The target was the F-box/FBD/LRR-repeat protein At1g13570-like from Nicotiana.

Target sequence: MSNDDYMGKYLDPWIIFVSKHGIQKLTIHLPDSREYELPYGILTCSSLTHLEVFASAVFKPSDCVKFPNLVSLELEDTQIEFAPKLENLTIDDIDIENLNPIVTSIKHLSLDGSSLKTLAELFHVPADRLVLPQNLQTLKICDLKISVEQFPCALILLRGSSNLYELDLSVAVQVEESDIRELSSYLSKAESHVNEALSMIQKMRVKEFKGSRAEMYLIKLLLAHSPKLEKMIVEQFKNFNSGECIEHLKELISFPRASTKAVIKYL

Starting nanobody, numbered sequentially along the chain: EVQLVESGGGLVQPGGSLTLSCAASGFDFRFYVMAWYRQAPGKKRELVAYINPGGGTRYMKSVKGRFTISRDNAKNSVYLQMNSLRAEDTAVYYCAALNNFERERYWGQGTLVTVSS

All structures and binding effects described here were predicted by computer, and none was measured in a laboratory.

The first mutant combined N52P in CDR2 with F101L in CDR3 and ranked far lower than the starting design, which served as the template. Binder Asn52 had rested against target His124, while binder Phe101 had sat in a largely hydrophobic pocket lined by target residues including Pro152, Leu155, Ile156 and Tyr186. The mutant could not be placed reliably on the target, and this pairing could not show how much each edit contributed.

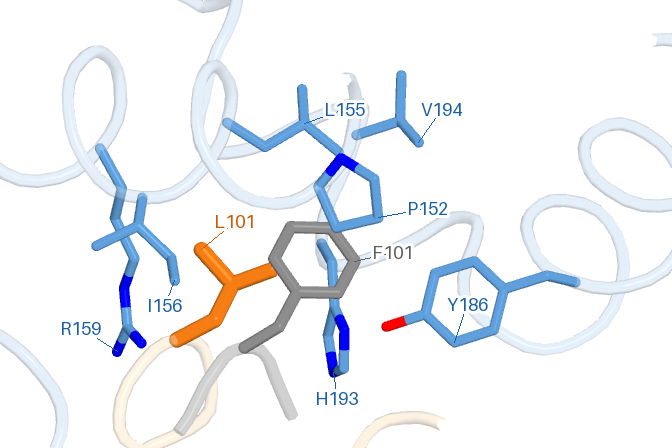
The F101L edit is shown with the old side chain in gray, the new one in orange and target residues, including Pro152, Leu155, Ile156 and Tyr186, in blue. Dashes in these pictures mark polar contacts in a single prediction; the discussion ignores those that don't recur across predictions.

R103N, in CDR3, was predicted to diminish binding sharply. Binder Arg103 had formed a salt bridge with target Glu196 and leaned against target Arg159, despite their shared positive charge. No trustworthy binding geometry emerged with asparagine. The salt bridge and the long side chain's contact were probably worth more than any relief from repulsion.

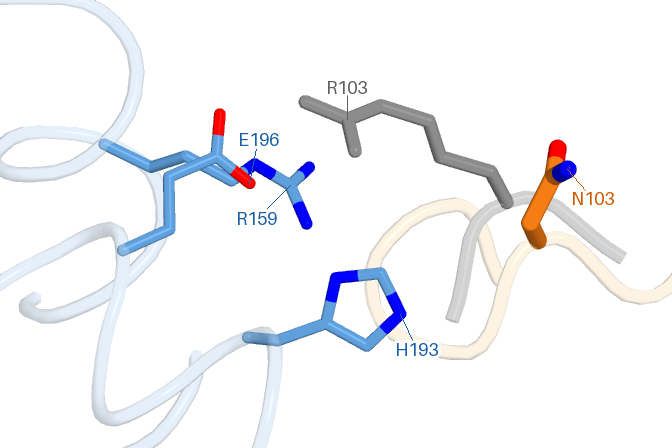
The R103N edit is shown beside target Arg159, His193 and Glu196.

Made on its own, F101L was predicted to be strongly deleterious. The binder's phenylalanine ring had nestled among the target's helices, with its backbone hydrogen-bonded to target Arg159 and His193, but the leucine version found no convincing fit. Leucine is also hydrophobic, so the pocket seemed to need the size or flat shape of the ring. This edit alone could have accounted for the result of the first mutant.

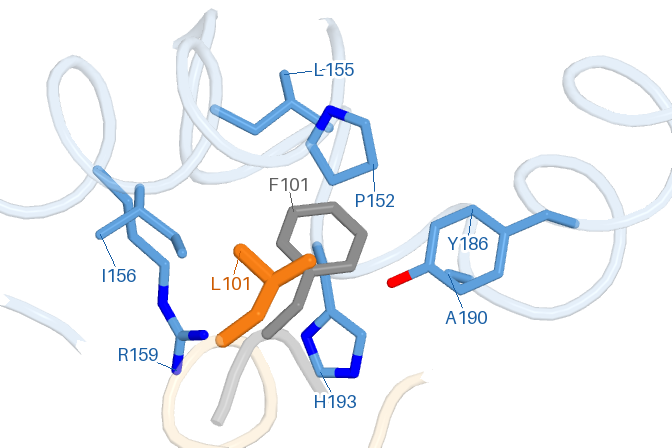
Target Pro152, Leu155, Ile156, Tyr186 and Ala190 surround the F101L edit.

With N100Y, one position earlier in CDR3, the modelled interface deteriorated severely. Binder Asn100 had hydrogen-bonded to the backbone of target Phe123 and Val125, and through its own backbone to target Arg159. The mutant's placement was too uncertain to read new contacts. A small amide can both donate and accept hydrogen bonds at close range, an arrangement that a bulky tyrosine probably could not reproduce.

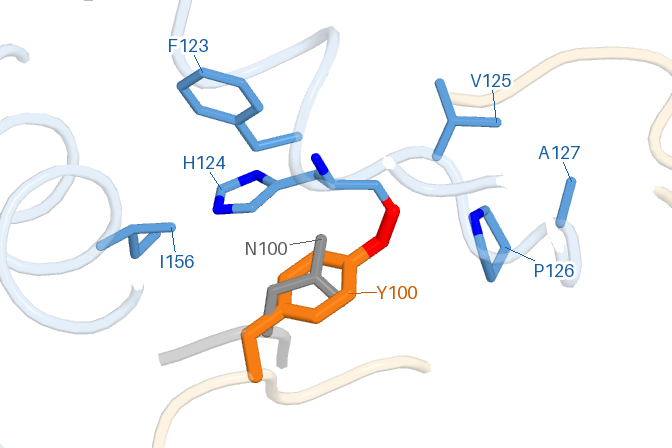
The N100Y edit appears with target residues Phe123 through Ala127 and Ile156.

A mutant pairing F101L with R105Q, both in CDR3, ranked far below the template. Binder Arg105 had only grazed target Pro126, Ala127 and Asp128, whereas binder Phe101 had filled the hydrophobic pocket. Again there was no dependable model of the complex. Because F101L had been so damaging alone, the result said little about glutamine at position 105.

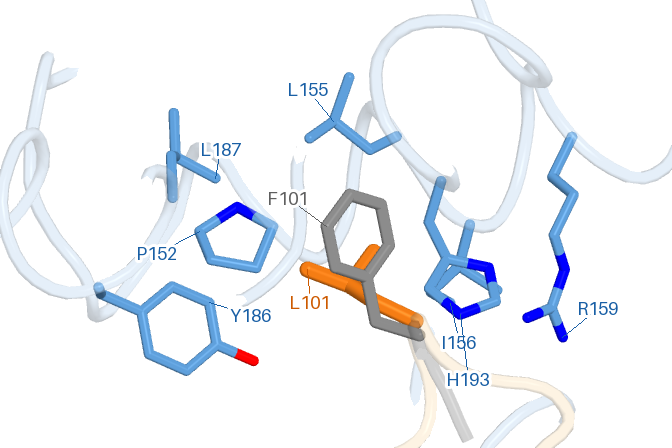
This view of F101L includes target Leu155, Arg159, Tyr186, Leu187 and His193.

N100F was expected to reduce affinity. Phenylalanine has no polar group to replace the hydrogen bonds from binder Asn100 to the backbone of target Phe123 and Val125, and the mutant's binding mode remained unresolved. Both aromatic replacements thus pointed to a need for a compact polar side chain, though the contacts did not explain why tyrosine fared worse.

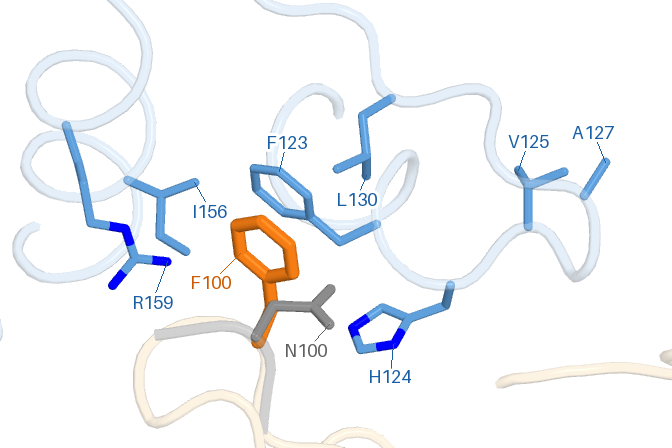
The N100F edit is drawn with target Phe123, Val125, Leu130 and Arg159.

The neighbouring CDR3 edit N99T was predicted to diminish binding greatly. Binder Asn99 had made a hydrogen bond to target Tyr186, and with threonine the nanobody had no well-defined position on the target. Threonine can form hydrogen bonds too, but it is shorter and branches next to the backbone, so it may have missed its partner or altered the loop's shape.

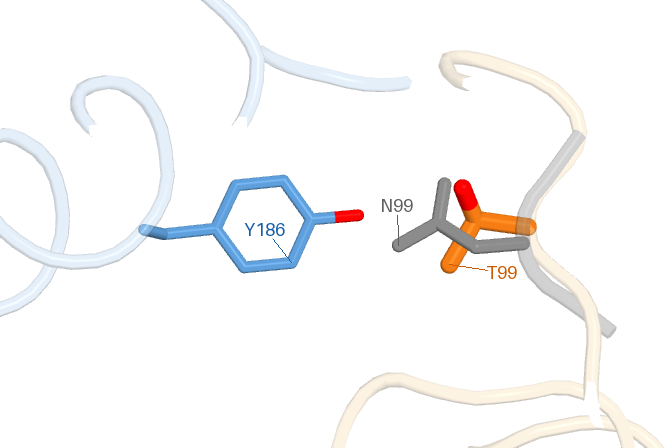
The N99T edit is shown with target Tyr186.

With L98E, near the base of CDR3, the modelled interface improved. Binder Leu98 had made only glancing contact with target Pro126. Glutamate settled against that proline and added a hydrogen bond to the backbone of target Ala127, while the backbone of binder Glu102 gained one to target His193. A carboxylate can accept a hydrogen bond from a backbone NH, which probably suited this spot better than a purely hydrophobic group. This mutant became the template.

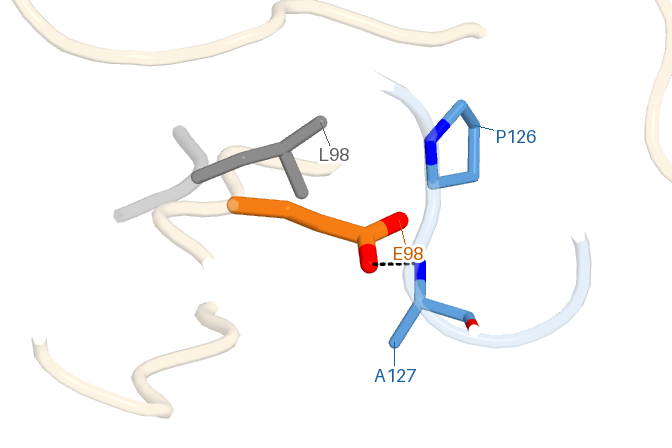
Target Pro126 and Ala127 are drawn beside the L98E edit.

Together, R58N in CDR2 and E102L in CDR3 were predicted to boost binding substantially. Binder Arg58 had lacked a consistent partner, but asparagine hydrogen-bonded to the backbone of target Ile91 and Ile94 and lay against the latter. Binder Leu102 kept glutamate's contact with target Tyr186, although the hydrogen bonds from this position to target Tyr186 and His193 disappeared. The gain could have come from the new CDR2 anchor, from a nonpolar neighbour for the tyrosine ring, or from both. Neither edit was tested alone, and both were carried forward.

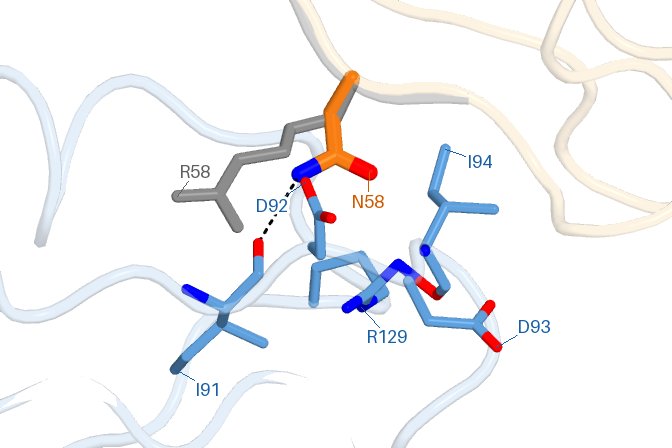
The R58N edit is shown near target Ile91, Asp92, Asp93 and Ile94, with the old binder laid onto the new pose.

Y50R, in CDR2, ranked far lower than the updated template. Binder Tyr50 had lain against target Val125 and Pro126, whereas arginine only brushed target His124 and Val125. The nanobody shifted, so that its Val33 lost contact with target Val125 and Pro126, and its framework Leu47 also parted from that proline. A flexible, charged side chain appeared to be a poor substitute for a ring on this nonpolar patch.

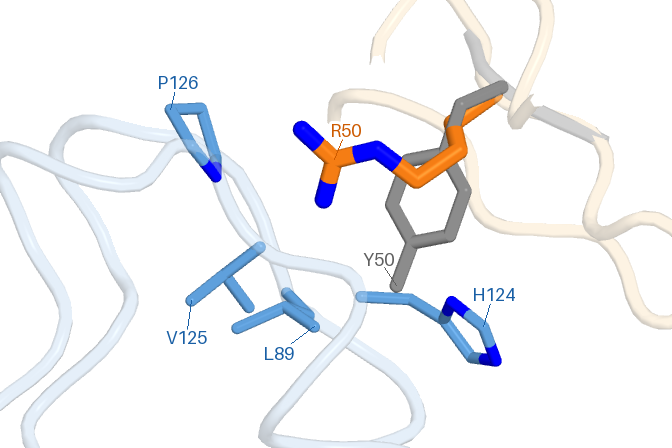
The Y50R edit appears with target His124, Val125 and Pro126, with the old binder superimposed on the new pose.

The CDR2 edit Y59H was predicted to be neutral. Binder Tyr59 had shared a backbone-to-backbone hydrogen bond with target Ile94. Histidine made no lasting contact, but binder Met60 now touched target Arg129. The loss and the gain may have offset each other, or neither may have mattered much. The template kept its tyrosine.

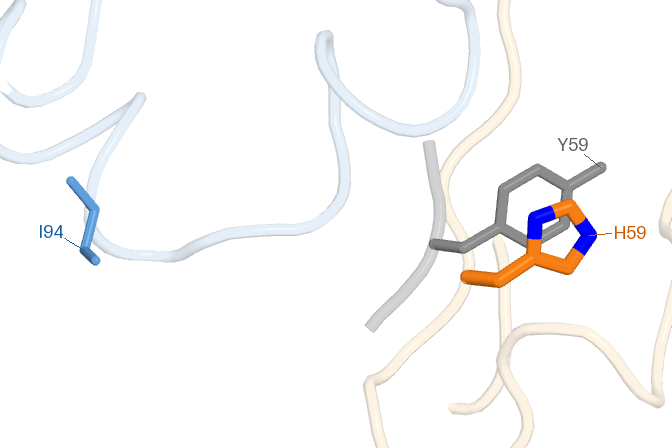
The Y59H edit is drawn alongside target Ile94.

Shortening the acidic side chain with E98D was expected to enhance affinity. Binder Asp98 preserved glutamate's contact with target Pro126 and its hydrogen bond to the backbone of target Ala127, and it also fitted against that alanine. In the binder's framework, Tyr37 gained contact with target Asp128. The shorter side chain may have let the surfaces sit closer while keeping the same hydrogen bond. Asp98 was adopted into the template.

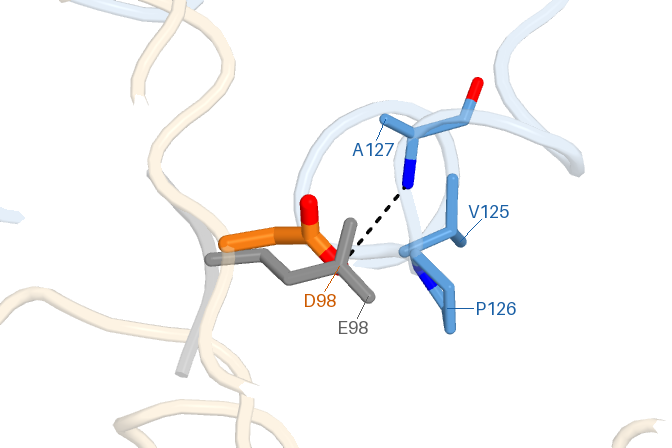
The E98D edit is shown with target Val125, Pro126 and Ala127.

D98P made the modelled interface deteriorate markedly. Proline touched target His124 in place of Pro126 and Ala127, and the hydrogen bond to the Ala127 backbone was gone. As the nanobody moved, its Val33 traded target Val125 and Pro126 for Phe123, and its Tyr37 lost a hydrogen bond to target Asp128. New contacts from binder Tyr50 to target His124 and from binder Asn100 to the backbone of target Leu122 did not compensate. Proline's side chain cannot accept a hydrogen bond, and its rigid ring may also have reshaped CDR3, so the result fitted a preference for an acceptor here. The template was unchanged.

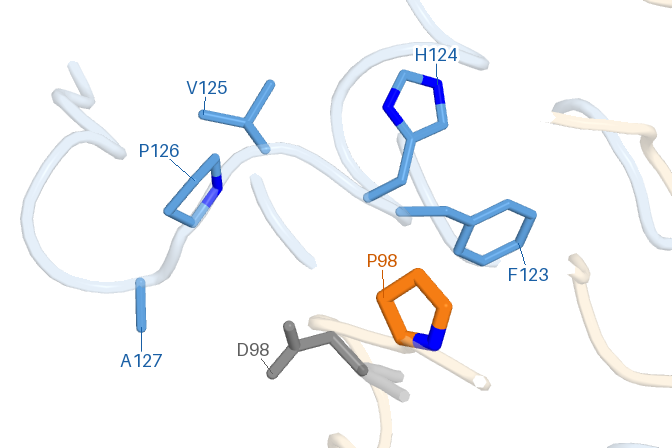
Target residues Phe123 through Ala127 accompany the D98P edit.

Back in CDR2, N52R was predicted to be deleterious. Arginine retained the contact that binder Asn52 had made with target His124 and added hydrogen bonds to the backbone of target Glu121 and His124. However, binder Phe101 no longer pressed against target His193. Accommodating the longer side chain may have disturbed the fit at the pocket, though the contacts did not settle the cause. The edit was not kept.

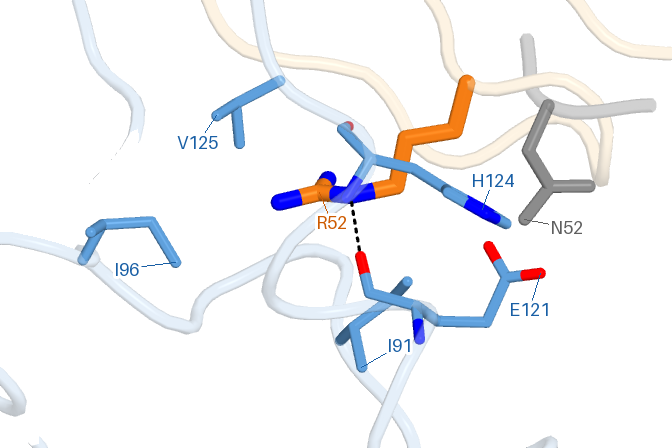
The N52R edit is shown with target Glu121, His124 and Val125.

The best design overall carried R58N, L98D and E102L relative to the starting nanobody. It ranked far higher than the start, and its interface was predicted with confidence.

Final sequence: EVQLVESGGGLVQPGGSLTLSCAASGFDFRFYVMAWYRQAPGKKRELVAYINPGGGTNYMKSVKGRFTISRDNAKNSVYLQMNSLRAEDTAVYYCAADNNFLRERYWGQGTLVTVSS

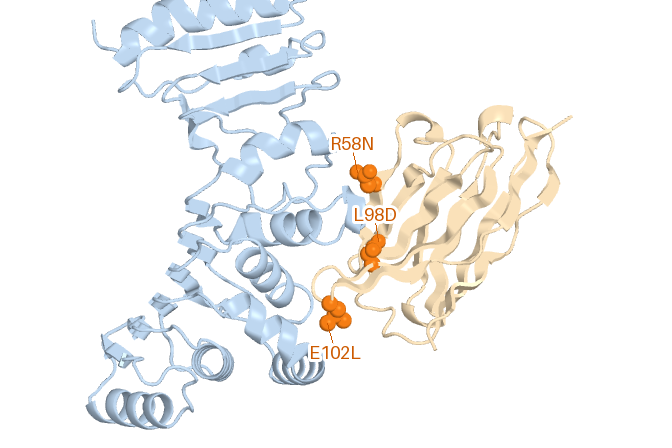
The whole final complex is shown with the target in pale blue, the binder in pale orange and the side chains that differ from the start as orange spheres.

Against this target, the predictions favored a binder built around CDR3. They called for an aromatic Phe101 in the pocket among the target's helices, a compact Asn100 to bond with the backbone of target Phe123 and Val125, Asn99 to reach target Tyr186, and Arg103 to pair with target Glu196. At binder position 98 they preferred an acidic hydrogen-bond acceptor for the backbone of target Ala127, with aspartate ahead of glutamate. In CDR2 they favored the ring of Tyr50 against target Val125 and Pro126. A polar Asn58 and a nonpolar Leu102 in the binder were supported only as a pair, while position 59 tolerated histidine.

The predictions argued against aromatic bulk at binder position 100, leucine at 101, threonine at 99, asparagine at 103, proline at 98 and arginine at 50 or 52. Added hydrogen bonds to the target's backbone accompanied predicted gains only when the binder's existing fit in the hydrophobic pocket was preserved.